# Nanobody variants against an IS110 family transposase

Target, an IS110 family transposase from Bacillaceae: MDFTQNERLKQINEQTLIIGIDIAKHKHVARAIDDRGIDLSKRLIFPNSKEGFKLLLEWAKDLSVQTSRPNLLIGMEPTGHYWMNLAYFLKTHGESPVVVNPMKVK

Starting nanobody, numbered sequentially along the chain: QVQLVESGGGLVQAGGSLRLSCAASGFTVSRGDNGWYRQAPGKQRELVAAIDPGGDTGYADFVEGRFTISRGNAKNTVYLQMNSLSVEDTAVYYCATVPVIYPQFITFYWGQGTQVTVSS

Predicted structure:
Amino acid sequence: MDFTQNERLKQINEQTLIIGIDIAKHKHVARAIDDRGIDLSKRLIFPNSKEGFKLLLEWAKDLSVQTSRPNLLIGMEPTGHYWMNLAYFLKTHGESPVVVNPMKVK
Amino acid sequence: QVQLVESGGGLVQAGGSLRLSCAASGFTVSRGDNGWYRQAPGKQRELVAAIDPGGDTGYADFVEGRFTISRGNAKNTVYLQMNSLSVEDTAVYYCATVPVIYPQFITFYWGQGTQVTVSS
């Protein structure tokens, strides 16, 4: 049982910038929300490439400062294999992204 | 614990073929995303090929139809068939797996790597 992982997810609060990413083959769509689910910005569309992933990180860091939300939580659905590039990039750049599964318990 | 052991690397002449294998333990390969990555000297590690739990596959642009990722569920093994090899394919090849357990921080598990050297 991963006690540490569960505890981190329980710490979502007003200092948290939540980024949800819809994964696709060529481009991804990022949505930034607060702990109540309120959009904090317009969505970012970015290509499935190193350049696009750099745009995502720059966009996220700008929002983090702008909204005074230093605690970044990046979530993505693990649909297909297209998410692996992004996940690897984020891990190697100091982030700890999570996988999410909408409303299905297995 | 998850363990990945790559094999099948070696020295091959340009135009030749190699088949890499990644034997997994502590994890069922059909239940997560698996991939092959490579790292050439002085370069960052890069994705070569990936396969999802449903068997859907994807490849980096530089593969250009030359490589095929597959898995043998009975042997709990992921394969990379590499054809028409060129010198630019010389690298250490790593097997990676990302088990999908919700909700969870994404964790990559890596093998030790197997060297592929393509001579002209």
């Amino acid at each position: 049982m991963d006690f540490t992982q569960n505890e981190r997810l329980k710490q979502i609060n007003e200092q948290t910038l939540i980024i949800g990413i819809d994964i696709a083959k060529h481009k991804h769509v990022a949505r930034a929300i607060d702990d109540r689910g309120i959009d904090l910005s317009k969505r970012l569309i970015f290509p499935n490439s190193k350049e696009g992933f750099k745009l995502l990180l720059e966009w996220a860091k700008d929002l983090s400062v702008q909204t005074s939300r230093p605690n970044l939580l990046i979530g993505m659905e693990p649909t297909g294999h297209y998410w692996m590039n992004l996940a690897y990039f984020l891990k190697t750049h100091g982030e700890s992204p999570v996988v999410v599964n909408p409303m299905k318990v297995k | 614990q998850v363990q990945l052991v790559e094999s099948g690397g070696g020295l091959v002449q340009a135009g030749g073929s190699l088949r890499l294998s990644c034997a997994a333990s502590g994890f069922t390969v059909s239940r997560g995303d698996n991939g092959w990555y490579r790292q050439a000297p002085g370069k960052q590690r890069e994705l070569v090929a990936a396969i999802d739990p449903g068997g859907d596959t994807g490849y980096a642009d530089f593969v250009e139809g030359r490589f095929t990722i597959s898995r043998g569920n009975a042997k709990n093994t992921v394969y990379l068939q590499m054809n028409s090899l060129s010198v630019e394919d010389t690298a250490v090849y790593y097997c990676a797996t990302v088990p999908v357990i919700y909700p969870q921080f994404i964790t990559f598990y890596w093998g030790q790597g197997t060297q592929v050297t393509v001579s002209s």

All structures and binding effects here are computed, not measured.

## 1. Variant p.Gly58Gln

Problem: Summarise the binding consequence of p.Gly58Gln, in the binder's CDR2.

Solution: Reduced binding is predicted. Gly58 hydrogen-bonds through its backbone to target His81. The glutamine variant cannot be placed reliably on the target, so its contacts are unknown, but a side chain may disturb this close approach. The starting nanobody remains the working design.

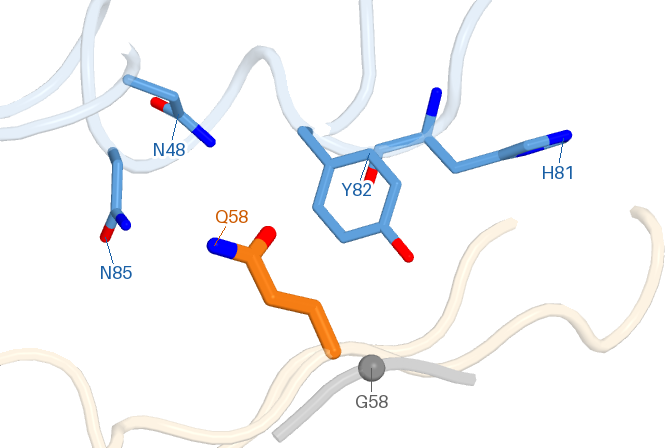
Substitution p.Gly58Gln, old residue in gray and new in orange, with target Asn48, His81, Tyr82 and Asn85 in blue. Each close-up shows one of several predicted models, with close polar atoms joined by dashes; the text follows the consensus of the predictions, so the two can differ.

## 2. Variant p.Gly35Leu

Problem: Would you expect p.Gly35Leu, in CDR1, to help this binder engage the target?

Solution: No, it is predicted to hinder engagement. Gly35 only grazes target Met84, and leucine yields no trustworthy model of the complex. There may be too little room for a branched side chain, and glycine stays.

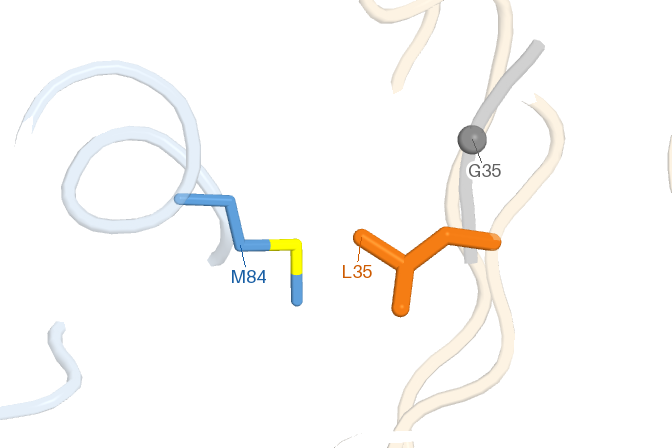
Substitution p.Gly35Leu beside target Met84.

## 3. Variant p.Pro103Gly

Problem: How would you characterise the impact of p.Pro103Gly, in CDR3, on the bound state?

Solution: The modelled bound state is greatly stabilised. Pro103 brushes target Leu9 and Val99, whereas glycine forms a backbone-to-backbone hydrogen bond with Val99. Glycine has the amide hydrogen and flexibility that proline lacks, which probably lets the chains pair. This variant becomes the working design.

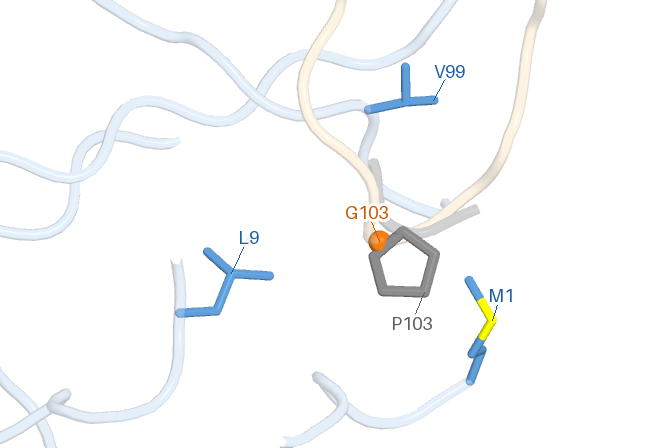
Substitution p.Pro103Gly with target Met1, Leu9 and Val99.

## 4. Variant p.Phe105Ala with p.Ile106Leu

Problem: Summarise the binding consequence of combining p.Phe105Ala and p.Ile106Leu in CDR3.

Solution: Predicted binding is greatly reduced. Phe105 rests against target Arg8, Leu9, Ser96 and Val98, while alanine merely skims Pro97 and Val98. Leu106 keeps isoleucine's backbone hydrogen bonds but loses its packing against target Ala87 and Val98. Nearby, binder Val100 trades target Trp83 for Val99, and binder Tyr102 leaves target Pro78. Thinner packing is a plausible cause, though neither substitution can be blamed alone. Both are dropped.

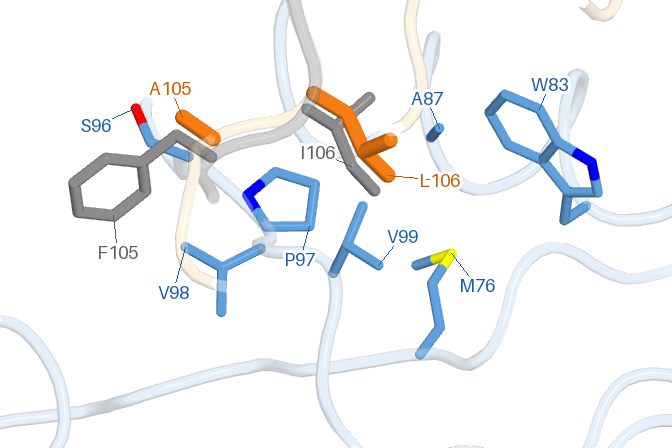
Substitutions p.Phe105Ala and p.Ile106Leu with target Met76, Trp83, Ala87 and Ser96 to Val99.

## 5. Variant p.Phe105Asp

Problem: Would you expect p.Phe105Asp, in CDR3, to help engagement?

Solution: Yes, it is predicted to help. The phenyl ring's packing gives way to a hydrogen bond with target Asn6 and a salt bridge with target Arg8. This polar, positively charged patch seems to suit a carboxylate better than a hydrophobic ring. Asp105 joins Gly103 in the working design.

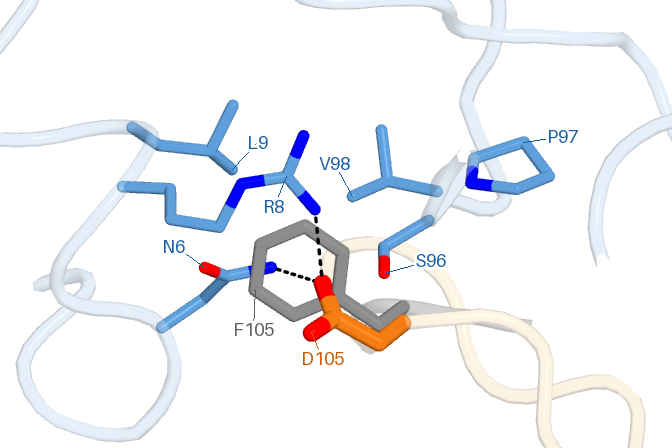
Substitution p.Phe105Asp with target Asn6, Arg8, Leu9 and Ser96 to Val98.

## 6. Variant p.Gly32Tyr

Problem: How does p.Gly32Tyr, in CDR1, affect the bound state?

Solution: The computed bound state is destabilised. Neither residue makes a lasting target contact, but binder Tyr102 loses its packing against target Pro78. The effect may be indirect, with a bulky, less flexible residue altering loop shape. The working design keeps Gly32.

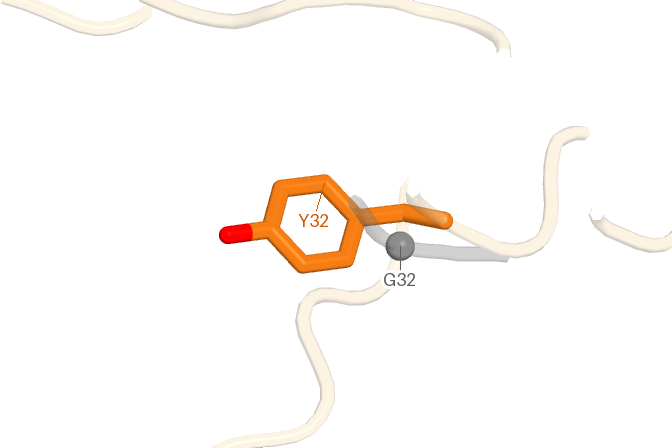
Substitution p.Gly32Tyr, with no target residue near enough to draw.

## 7. Variant p.Val100Ile with p.Ile101Glu

Problem: Summarise the binding consequence of p.Val100Ile together with p.Ile101Glu, both in CDR3.

Solution: Enhanced binding is predicted. Ile100 lies against target Pro78 and Trp83, as valine does, and position 101 stays in marginal contact with target Val99. These unchanged partners do not explain the gain. Isoleucine might fill the space better, or glutamate might suit a position with little to pack against, but their effects cannot be separated. Both enter the working design.

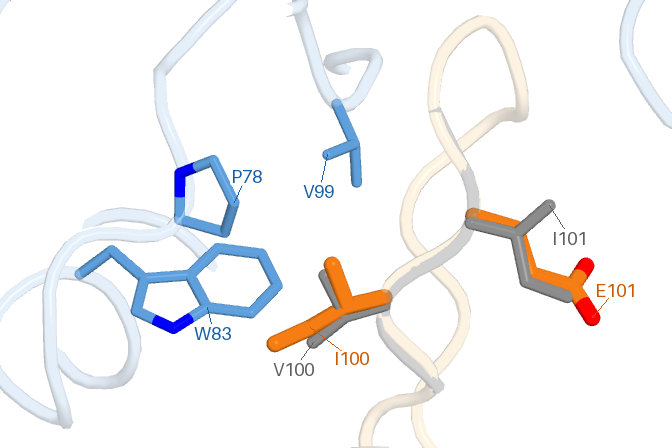
Substitutions p.Val100Ile and p.Ile101Glu with target Pro78, Trp83 and Val99.

## 8. Variant p.Gly32Tyr on the updated working design

Problem: Would you expect p.Gly32Tyr to help now that the binder carries Ile100 and Glu101?

Solution: No, it is predicted to hinder engagement severely. Position 32 again has no persistent target partner before or after, so contacts leave the result unexplained. CDR1 may need a backbone shape that glycine adopts more easily. Tyrosine is set aside.

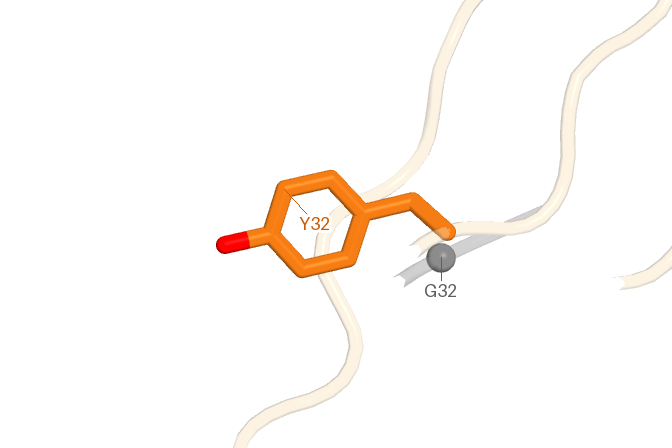
Substitution p.Gly32Tyr in the updated binder, with no target residue within drawing range.

## 9. Variant p.Gly103Pro with p.Phe108Met

Problem: How would you characterise the joint impact of p.Gly103Pro and p.Phe108Met, in CDR3, on the bound state?

Solution: Strong destabilisation is predicted. In the working design, the Gly103 backbone hydrogen-bonds to target Asn6 and Val99, while Phe108 sits against target Ala87, Tyr88 and Lys91. The variant has no dependable bound arrangement to compare. Variant 3 makes proline a likely contributor, but methionine's share is unknown. Neither is kept.

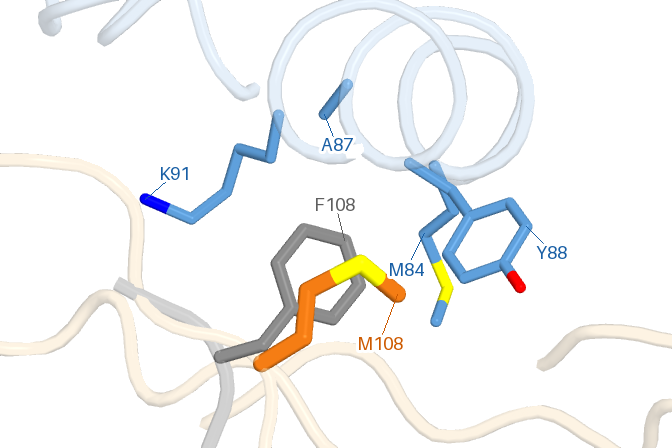
Substitution p.Phe108Met with target Met84, Ala87, Tyr88 and Lys91.

## 10. Variant p.Asp52Glu

Problem: Summarise the binding consequence of p.Asp52Glu, in CDR2.

Solution: Computed binding is reduced. Glutamate still meets target Gly80 and His81 and adds a hydrogen bond to the His81 backbone, while binder Arg45 gains contact with target Tyr88. However, binder Gly58 loses its bond to His81, and binder Ile100 leaves target Trp83. The longer side chain apparently makes its new bond at the expense of the surrounding fit. Asp52 stays.

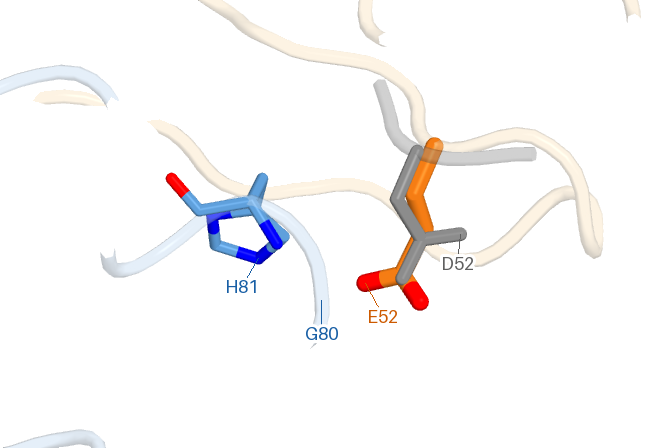
Substitution p.Asp52Glu with target Gly80 and His81.

## 11. Variant p.Asp56Ser

Problem: Would you expect p.Asp56Ser, in CDR2, to help engagement?

Solution: No, predicted engagement seems unaffected. Both residues make only glancing contact with target His81, suggesting that the charge here contributes little. The working design retains Asp56.

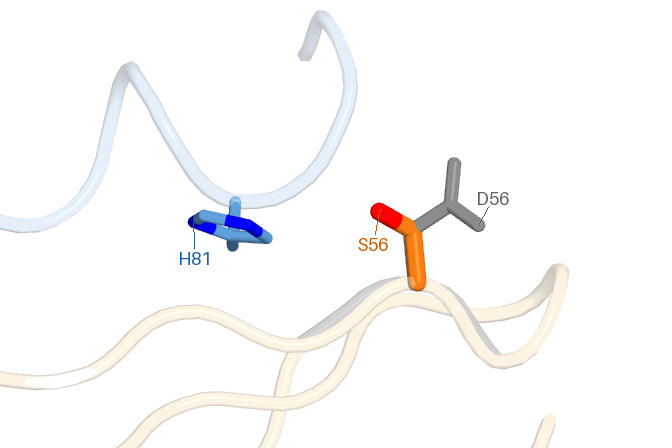
Substitution p.Asp56Ser beside target His81.

## 12. Variant p.Ile106Thr

Problem: What is the impact of p.Ile106Thr, in CDR3, on the bound state?

Solution: The modelled bound state is destabilised. Ile106 nestles among target Met76, Trp83, Ala87, Pro97, Val98 and Val99. Threonine keeps the backbone bonds to target Lys91 and Pro97 and adds a hydrogen bond to the Pro97 backbone, but packs only against Trp83 and Pro97. Binder Gln104 gains a bond to the backbone of target Thr4, while binder Ile100 loses Trp83. The new bonds seem not to repay the lost hydrophobic packing, and Ile106 stays.

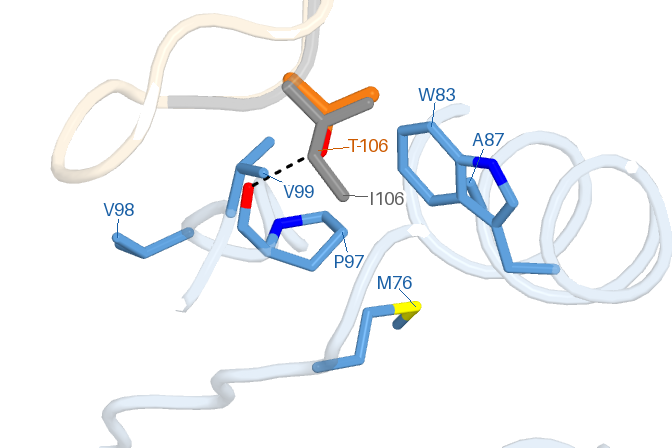
Substitution p.Ile106Thr with target Met76, Trp83, Ala87 and Pro97 to Val99.

## 13. Variant p.Gln104Arg

Problem: Summarise the binding consequence of p.Gln104Arg, in CDR3.

Solution: Predicted binding is essentially unaltered. Either residue pairs its backbone with that of target Val99, which probably explains why the side chain matters little. The working design keeps Gln104.

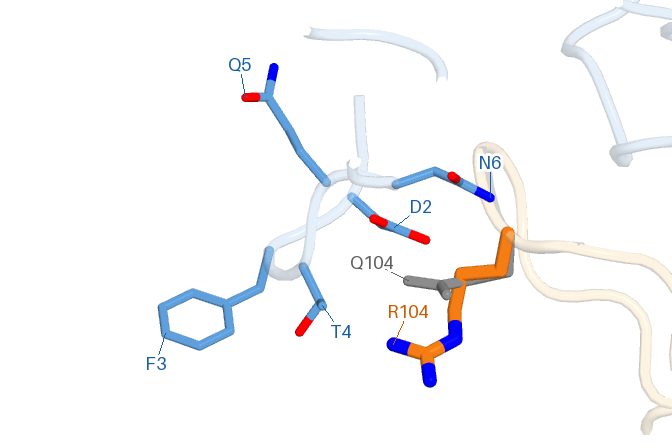
Substitution p.Gln104Arg with target Asp2 to Asn6.

## 14. Variant p.Ile106Thr with p.Phe108Leu

Problem: Would you expect p.Ile106Thr and p.Phe108Leu, together in CDR3, to help engagement?

Solution: No, they are predicted to hinder it greatly. Thr106 repeats its exchange of packing for a hydrogen bond, and Leu108 reaches target Ala87 and Tyr88 but not Lys91. Binder Leu47 gains contact with target Asn85, while binder Ile100 loses target Trp83. Threonine alone costs less in variant 12, so losing the aromatic ring probably adds to the damage in this combination. Both are dropped.

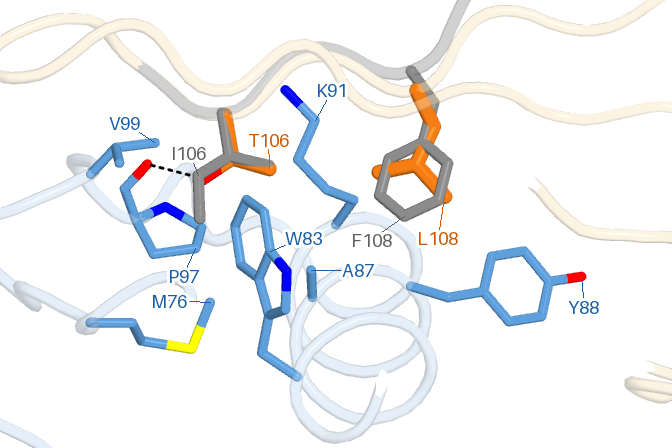
Substitutions p.Ile106Thr and p.Phe108Leu with target residues including Trp83, Ala87, Tyr88, Lys91 and Pro97.

## 15. Variant p.Asp33Ile with p.Gln104Arg

Problem: How would you characterise the impact on the bound state of p.Asp33Ile, in CDR1, with p.Gln104Arg, in CDR3?

Solution: Destabilisation is predicted. Ile33 preserves packing against target Trp83 and Met84 but cannot make aspartate's hydrogen bond to Trp83. Arg104 keeps the backbone bond to target Val99, and binder Phe108 gains contact with Met84. Since p.Gln104Arg alone changes little, the missing bond at position 33 is the likelier cause. Neither is carried forward.

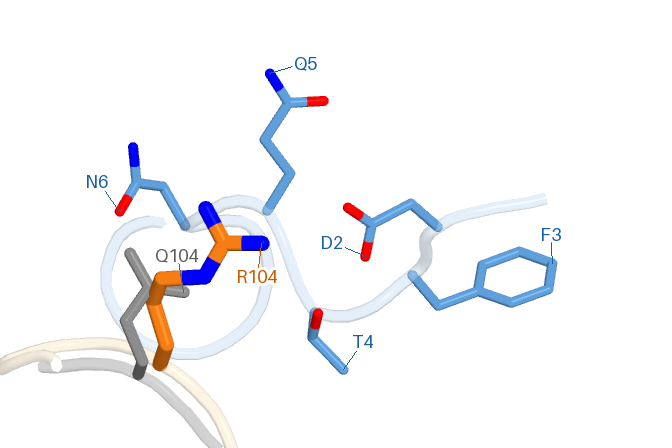
Substitution p.Gln104Arg in this paired variant, with target Asp2 to Asn6.

## 16. Variant p.Asp33Trp

Problem: Summarise the binding consequence of p.Asp33Trp, in CDR1.

Solution: Reduced binding is expected. Tryptophan spreads over target Pro78, Gly80, His81 and Trp83, but gives up the Trp83 hydrogen bond and the Met84 contact. Binder Ile100 loses Trp83, and binder Tyr102 exchanges Pro78 packing for a hydrogen bond to target Glu77. The missing Trp83 bond again seems important, and the large ring may also crowd CDR3. Asp33 stays.

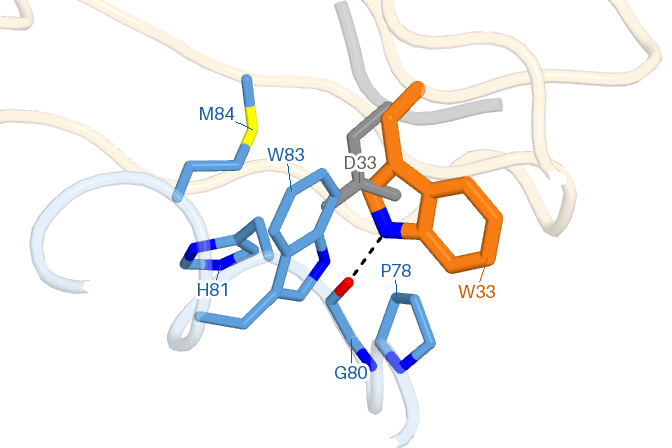
Substitution p.Asp33Trp with target Pro78, Gly80, His81, Trp83 and Met84.

## 17. Variant p.Gly58Glu

Problem: Would you expect p.Gly58Glu, in CDR2, to help engagement?

Solution: No, it is predicted to hinder engagement. Glutamate leans against target His81, but glycine's backbone hydrogen bond to that residue disappears. Together with variant 1, this suggests that a long side chain here interferes with the backbone's approach. Gly58 is retained.

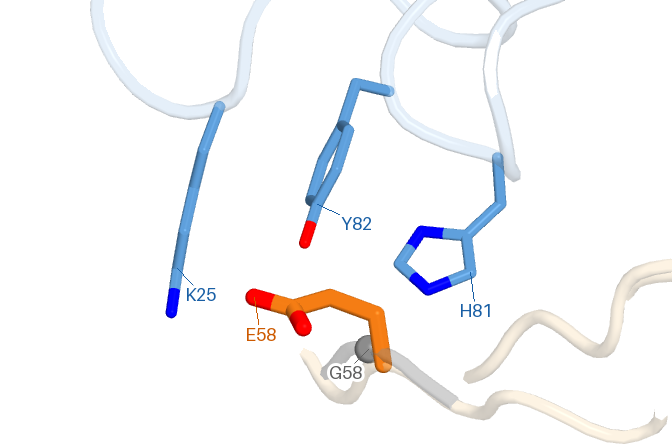
Substitution p.Gly58Glu with target Lys25, His81 and Tyr82.

## What this target wants from a binder

The best design overall is variant 7, which carries p.Val100Ile, p.Ile101Glu, p.Pro103Gly and p.Phe105Asp. Its predicted binding is far better than the start's, and its interface is modelled with confidence.

Final sequence: QVQLVESGGGLVQAGGSLRLSCAASGFTVSRGDNGWYRQAPGKQRELVAAIDPGGDTGYADFVEGRFTISRGNAKNTVYLQMNSLSVEDTAVYYCATVPIEYGQDITFYWGQGTQVTVSS

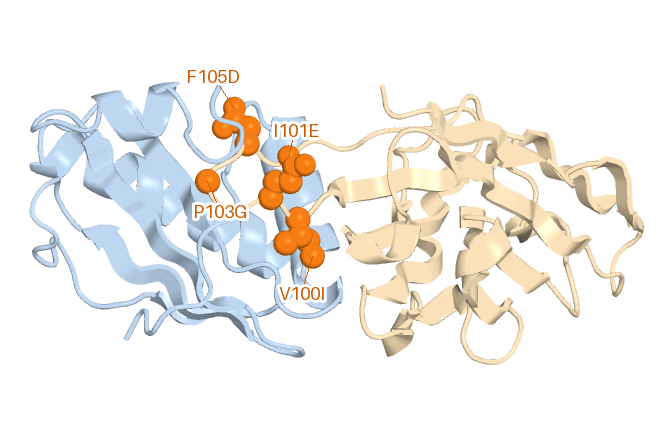
The final complex, with the target pale blue, the binder pale orange and side chains that differ from the start as orange spheres.

The predictions favor a CDR3 whose backbone pairs with the target's, joining binder positions 103 and 104 to Val99 and position 106 to Pro97. Glycine is preferred over proline at 103, while 104 accepts glutamine or arginine. Aspartate at 105 complements target Asn6 and Arg8.

Around that pairing, they favor hydrophobic side chains: binder Ile106 among target Met76, Trp83 and Ala87, binder Ile100 and Tyr102 against target Pro78, and binder Phe108 against target Tyr88, supported by framework Tyr37 and Trp110. The benefit of Ile100 is seen only together with Glu101.

In the other loops, the predictions favor small residues: binder Asp33 to hydrogen-bond with target Trp83, and binder Asp52 and Gly58 beside target His81. They argue against adding bulk at binder glycines 32, 35 and 58, making position 33 hydrophobic, lengthening Asp52, or trading the packing of Ile106 for an extra hydrogen bond.